Shaping a helical minibinder against bacterial agmatinase

A surface that mixes charged side chains with exposed aromatic and aliphatic ones poses a double problem: a binder must cover the nonpolar groups without cutting the neighboring charges off from water or a partner. This site on bacterial agmatinase posed that problem for a 65-residue helical minibinder. Nothing was tested in an assay, and all structures and effects on binding were computed predictions.

Target sequence: MKPISNSLIGCDKEFHDSEIIITGIPYDGTSSYRPGSRFAPDEIRKSSYGLETYSPYQNKDLEDKKVCDIGDLELPFGEKKLILDRIETHIDNILKYNKKILSIGGEHLITLPIIKSFLKKYKNLYLIHFDAHADLRDEYLGEKLSHATVIKNIADIIGFEKIYQYGIRSGTKEEFELIRSKNLLNRSVDKIKQLINDNPVYITVDLDILDPSIFPGTGTPEPGGWSFNNLMNKLMKFKDLNIVGCDVVELSPHYDHSMVSTITAAKIIREILIFI

Starting binder sequence: HRPRTEEDKEMEKILRLVLVRLVDAMFAVYDAWYDGKITREESREALRAIREARARVRAIIEALQ

Here is the predicted structure of the unmutated complex.
């Protein structure tokens, strides 16, 4: 199975020969403000050719990684449940062949069906969550399945003891009470690495963790965010874990006509692909 | 670009479902090869045909937009 012709830079190996698979999941159907993250996978691919494949941060080259970009999941017109089931099945089809997966969203709700698929293969799965928003609501605008509820839905499956959060600066009083009571936020990386040990890890990166001054290309900008170097340095602390998958979500290219947010997303993805 | 009709929207819906099923077929062909049920040559030929079909269906969808 060949990669797509317009693959992400350096991600042009055949599926059979690859250890890492990139797939786009261009779904943003629960975004209540201005949807646009459905365009992120293709815009990230285009912008990636403005980068080198070499990482000076890691002294490694993406060209030396065995990565296949299989393109975007084809989404039917239909109800949210149908689309979530299609996402889960898509990930099942890839995990069957023992591949690591980096998924490009889309909105953050896509992480839920991906985790459901990973749990079929990986027991004791841990989640590392990078975000400005807690995403711990029980419901949002009357919906139990939303980008704002995704982490709560995952916690209901894997337990809060398997979840570690970074960058959270927005949420309800109830969400922050939950964060404090479950000790979710800003745990020492060295301590959680000891707890996780060799257990499988999934990393979800909501790009709105970045400050809007450098990342305006999101539907829900939250002031007081991280720098590129803050995020990159924190991600690198997890590189020695058994990382089985990752997603990068919530880029909305339409909110940033300069394309700086899009190239920033592509650069973060390059670094993740190199260390996983 | 001609104006979109309700028939154009319904036709696009059908064609996008075809794209979904063509991806399912790609994995089915890969599975058949991986399980030793078909040869590598048979798999490569089928996958090439599916890629061509996807491209042609995609072009029709673009013409409807």
């Amino acid at each position: 199975m060949k990669p797509i012709s317009n693959s992400l830079i350096g991600c042009d190996k055949e599926f059979h020969d690859s250890e890492i698979i990139i797939t786009g999941i261009p779904y943003d159907g629960t975004s209540s403000y201005r949807p646009g993250s459905r365009f992120a996978p293709d815009e990230i691919r285009k912008s990636s050719y403005g980068l080198e494949t070499y990482s000076p941060y890691q002294n490694k080259d993406l060209e030396d990684k065995k990565v296949c970009d299989i393109g975007d999941l084809e989404l039917p017109f239909g109800e949210k449940k149908l689309i979530l089931d299609r996402i889960e099945t898509h990930i099942d089809n890839i995990l069957k062949y023992n591949k690591k997966i980096l998924s490009i969203g889309g909105e953050h709700l896509i992480t839920l069906p991906i985790i459901k698929s990973f749990l079929k293969k990986y027991k004791n799965l841990y989640l590392i969550h990078f975000d400005a928003h807690a995403d711990l609501r029980d419901e949002y605008l009357g919906e139990k399945l939303s980008h704002a509820t995704v982490i709560k839905n995952i916690a209901d499956i894997i337990g809060f003891e398997k979840i570690y959060q970074y960058g959270i600066r927005s949420g309800t009083k109830e969400e922050f009470e939950l964060i404090r009571s479950k000790n979710l936020l800003n745990r020492s990386v060295d301590k959680i690495k000891q707890l996780i040990n060799d257990n499988p890890v999934y990393i979800t990166v909501d790009l709105d963790i970045l400050d809007p001054s450098i990342f305006p290309g999101t539907g829900t900008p939250e002031p007081g965010g991280w720098s590129f170097n803050n995020l990159m340095n924190k991600l690198m602390k997890f590189k020695d874990l058994n990382i089985v998958g990752c997603d990068v979500v919530e880029l909305s290219p339409h909110y940033d006509h300069s394309m700086v947010s899009t190239i920033t997303a592509a650069k973060i993805i390059r670094e993740i692909l190199i260390f996983i | 670009h001609r104006p979109r009709t309700e028939e154009d929207k319904e036709m696009e819906k059908i064609l996008r479902l075809v794209l979904v099923r063509l991806v399912d077929a790609m994995f089915a062909v890969y599975d058949a090869w991986y399980d030793g049920k078909i040869t590598r040559e048979e798999s490569r030929e089928a996958l090439r045909a599916i890629r061509e079909a996807r491209a042609r269906v995609r072009a029709i969808i673009e013409a409807l937009q």

Each candidate made one change to the baseline, the best design up to that point, and was compared with it.

1. R51Q replaced Arg51 in the binder's second helix, which only grazed target Lys2. Relative to the baseline, the change made a poorer predicted binder and was dropped. Gln51 hydrogen-bonded to the backbone of Lys2, and binder Tyr30 gained packing against target His16. These added contacts did not explain the decline.

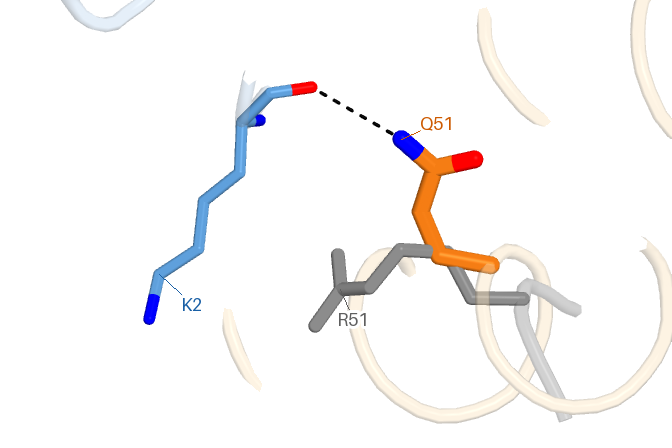
R51Q beside target Lys2, with the old side chain in gray, the new one in orange and the target in blue. These views use one predicted model apiece and draw its polar contacts as dashes; a bond that most other predictions lack is treated as absent in the text.

2. D24S replaced Asp24 in the binder's first helix, a salt-bridge partner of target Arg86. With this change, the candidate likely ranked below the baseline as a binder. Ser24 found no lasting partner, and the binder shifted, gaining contacts with target His90, Ile94 and Tyr97 but losing some with Met1, Pro76 and Phe77. The charge pair had probably helped position the helix.

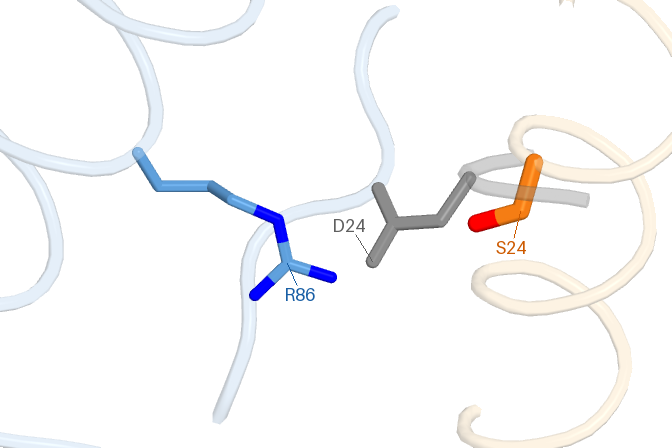
D24S beside target Arg86.

3. Y30T shortened Tyr30 in the first helix, which lay against target Met1, Phe15 and Tyr97 and hydrogen-bonded to His16. In the model, the candidate appeared to bind less tightly. No reliable bound arrangement emerged, but threonine was presumably too short to span the patch that the ring and its hydroxyl had covered.

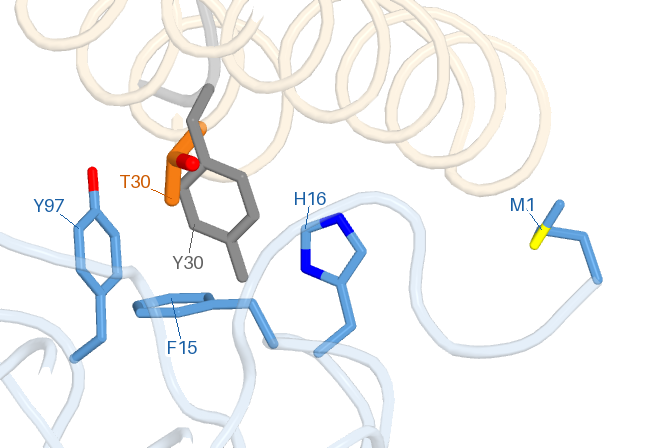
Y30T among target Met1, Phe15, His16 and Tyr97.

4. V20F enlarged Val20, a first-helix residue resting on target Glu74 and Pro76. Introducing it gave much looser predicted binding. The binder could not be placed with confidence, perhaps because a phenyl ring overfilled a space suited to valine.

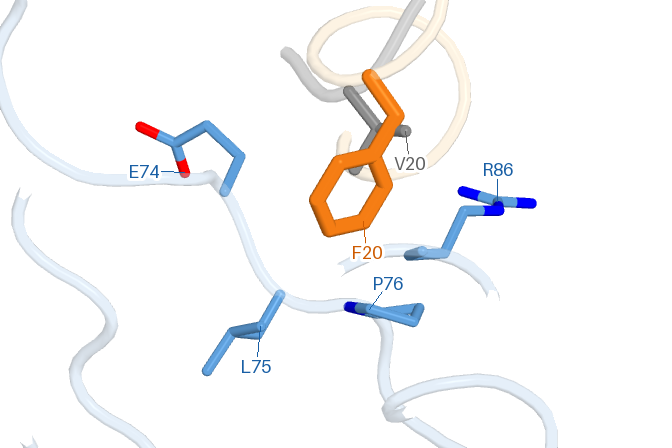
V20F near target Glu74, Leu75, Pro76 and Arg86.

5. D31M replaced Asp31 in the first helix, which formed a salt bridge with target Lys96 and a hydrogen bond with target Tyr97. Relative to the baseline, this made a far poorer predicted binder. Its position on the target was uncertain. Methionine is uncharged and a weak hydrogen-bond partner, so it probably could sustain neither interaction.

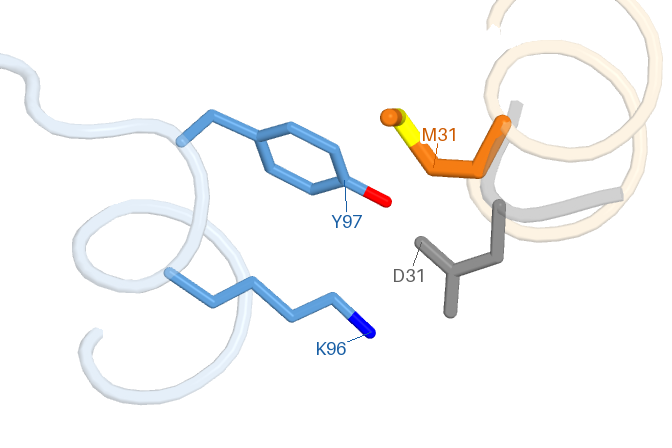
D31M beside target Lys96 and Tyr97.

6. V20Y put tyrosine where binder Val20 met target Glu74 and Pro76. The candidate likely ranked far below the baseline as a binder, and the model found no dependable placement for it. Since rings fared badly with or without a hydroxyl, bulk was the likely common cause.

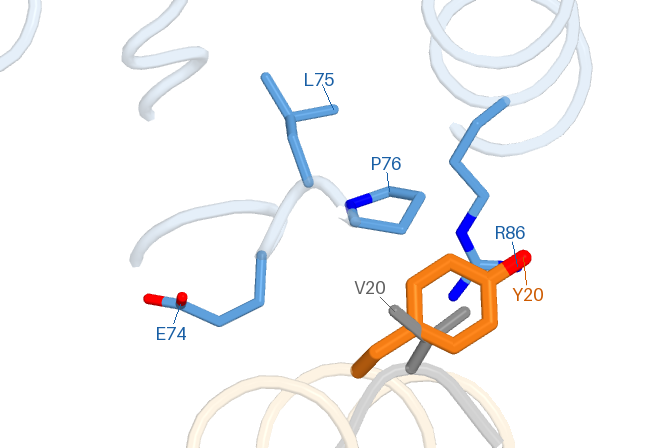
V20Y near target Glu74, Leu75, Pro76 and Arg86.

7. R54A trimmed Arg54 in the second helix, which paired with the carboxylate of target Glu74. The modelled candidate appeared to bind less tightly. Its contacts could not be assigned reliably, but alanine has neither the reach nor the charge for that salt bridge, whose loss was the probable cost.

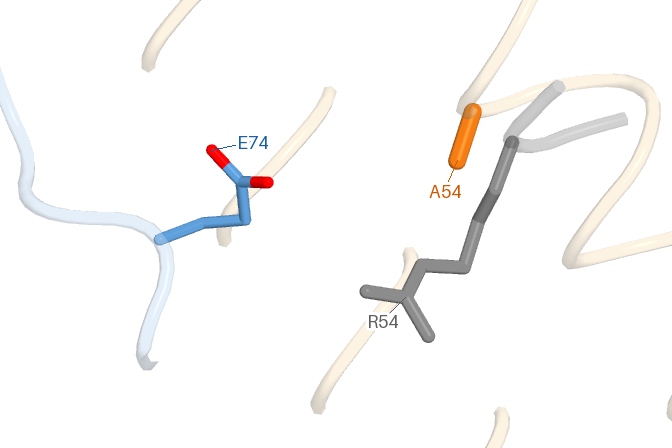
R54A beside target Glu74.

8. M26W replaced Met26 in the first helix, which leaned on target Met1. Introducing tryptophan led to much looser computed binding, with no well-defined complex. A broad, rigid indole may have been unable to settle where flexible methionine had fitted. The starting design remained the baseline.

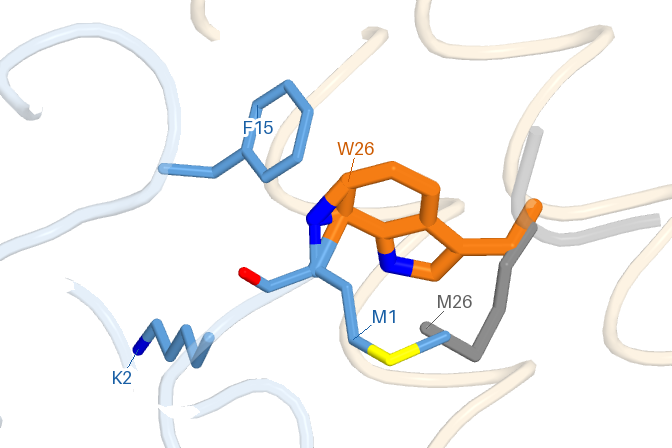
M26W near target Met1, Lys2 and Phe15.

9. E42Q neutralized Glu42 in the second helix, which had no persistent contact with the target. Relative to the baseline, the change made a better predicted binder, and it was carried forward. Gln42 also lacked a partner, but the binder shifted: its Met26 left target Met1 for Ile70, and its Phe27 left Met1 and gained target His90 and Ile94. That repacking may have been favorable, although the contacts did not show how removing the charge brought it about.

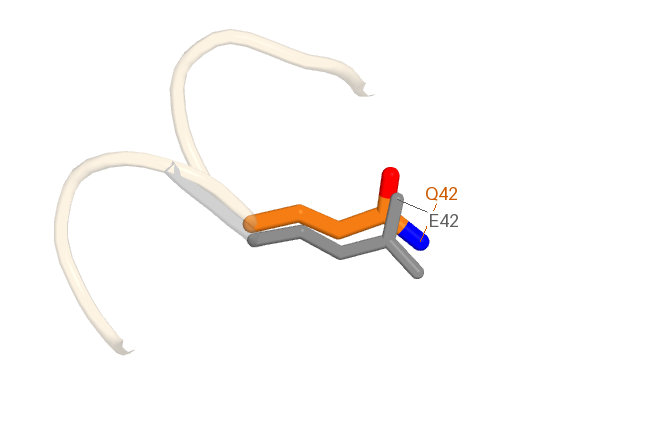
E42Q, with the old binder laid onto the new pose and no target residue close enough to draw.

10. R51M replaced binder Arg51, which now brushed target Pro3 and Asp69. The candidate likely ranked below the E42Q baseline as a binder. Met51 made only glancing contact with target Ile70. Both glutamine and methionine had removed a positive charge here, suggesting that arginine contributed a longer-range attraction to the target's acidic groups.

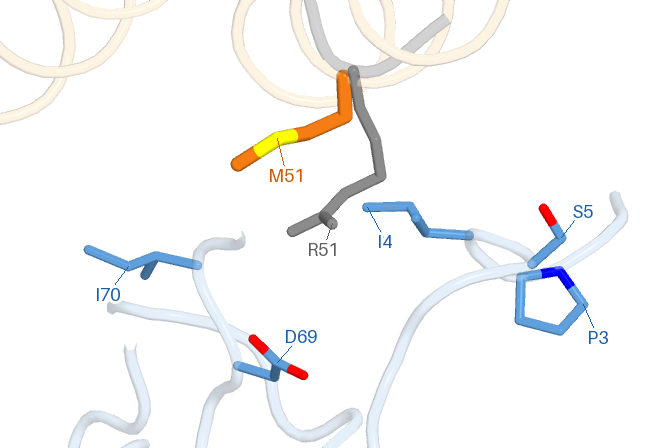
R51M near target Pro3, Ile4, Ser5, Asp69 and Ile70.

11. D31Q put an amide in place of binder Asp31, still paired with target Lys96 and hydrogen-bonded to Tyr97. In the model, the candidate appeared to bind about as tightly, and the baseline was retained. Gln31 hydrogen-bonded to both target residues. Set beside D31M, this suggested that polar bonding mattered more here than formal charge.

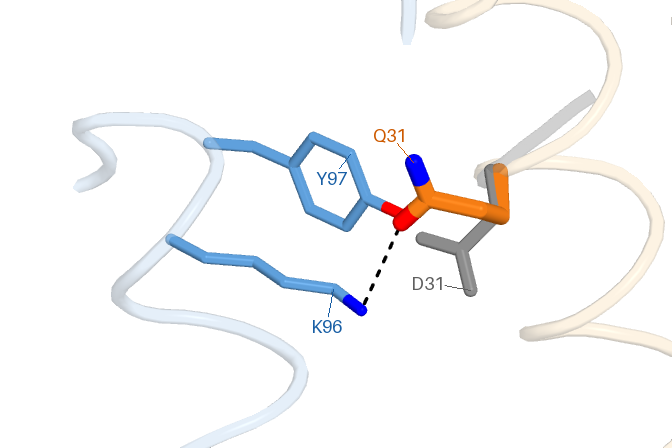
D31Q beside target Lys96 and Tyr97.

12. L19R replaced Leu19 in the first helix, which rested against target Glu74. Introducing arginine left predicted binding steady, and the change was not kept. Arg19 preserved the packing and formed a salt bridge with Glu74, while binder Val20 regained target Pro76. However, binder Arg58 lost its own bridge to Glu74, so the new charge pair probably just displaced an existing one.

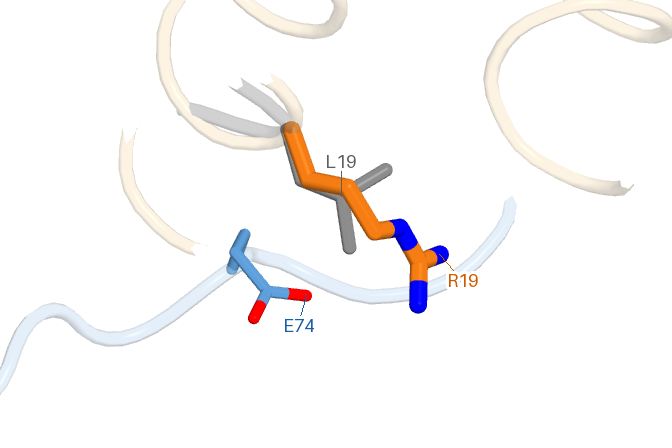
L19R beside target Glu74.

13. R16P replaced Arg16 in the first helix, which paired with target Glu74 but also lay near the positive charge of target Arg38. The change made a predicted binder equivalent to the baseline and was not adopted. Pro16 had no lasting target contact. Relief from repulsion may have offset the lost salt bridge and any strain that proline placed on the helix.

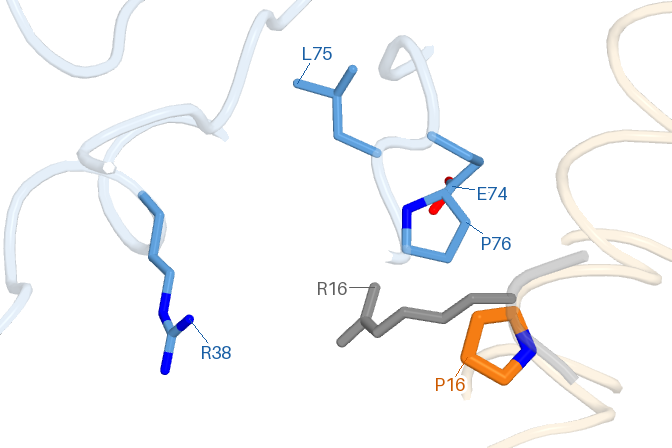
R16P near target Arg38, Glu74, Leu75 and Pro76.

14. W33Q replaced Trp33 in the first helix, whose ring lay against target Phe15 and His16. The candidate likely ranked above the baseline as a binder, and W33Q was carried forward with E42Q. Gln33 still touched His16, now joined by binder Tyr34. Binder Arg54 exchanged a hydrogen bond to the backbone of target Ile70 for a salt bridge with Glu74, while target Tyr97 lost its packing with binder Tyr30 and its backbone hydrogen bond with binder Asp31. The smaller side chain may have let its neighbors settle more favorably.

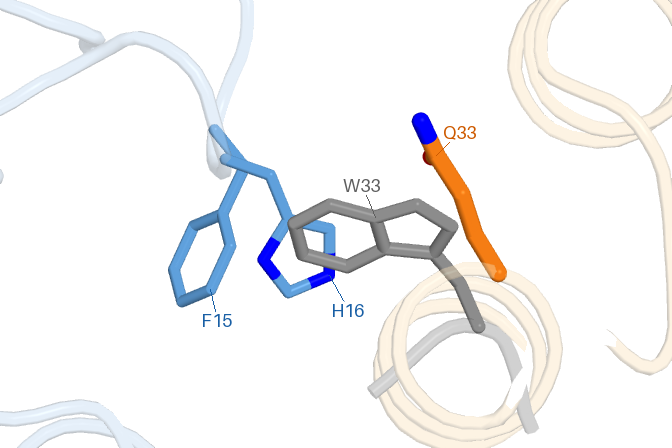
W33Q beside target Phe15 and His16.

15. Q65R changed the binder's terminal Gln65, a loop residue without a consistent target partner. The modelled candidate appeared to bind about as tightly, so the baseline stood. Arg65 found no partner either, which probably explained the lack of effect.

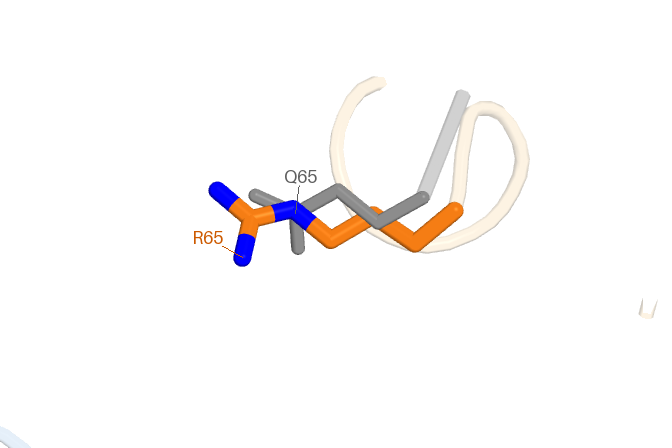
Q65R, with no target residue close enough to draw.

The best design overall carried W33Q and E42Q. It was predicted to bind far better than the starting design, and its interface was modelled with confidence.

Final binder sequence: HRPRTEEDKEMEKILRLVLVRLVDAMFAVYDAQYDGKITREQSREALRAIREARARVRAIIEALQ

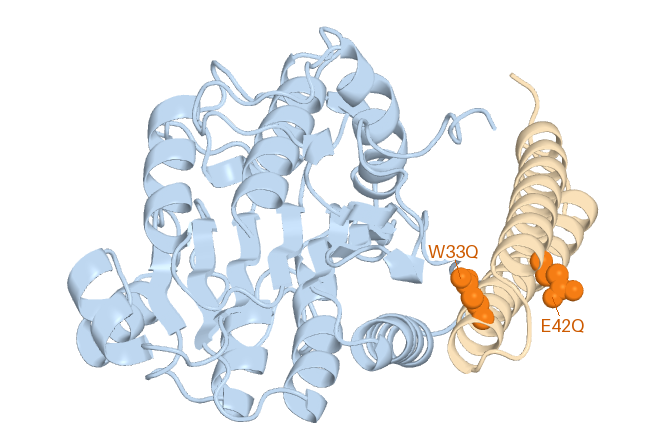
The final complex, with the target in pale blue, the binder in pale orange and the side chains changed by W33Q and E42Q as orange spheres.

For this target, the predictions favored a first helix that supplied most of the packing. Compact Val20 fitted against target Glu74 and Pro76, and flexible Met26 against target Ile70. Among the binder's aromatics, Phe27 covered target His90, Asn93 and Ile94, Tyr30 covered target Phe15 and Ile70, and Tyr34 met target His16 and Tyr97. Binder position 31 called for a polar partner to target Lys96 and Tyr97, either aspartate or glutamine, and glutamine was preferred to the original residues at 33 and 42. The second helix supplied positive charge: Arg40 and Arg44 faced target Glu14, while Arg54 and Arg58 faced target Glu74.

The predictions disfavored bulky rings at binder positions 20 and 26, a short side chain at 30, a nonpolar one at 31, and loss of arginine at 51 or 54. They also favored aspartate over serine at 24 in the starting design, although its salt bridge was absent from the final interface.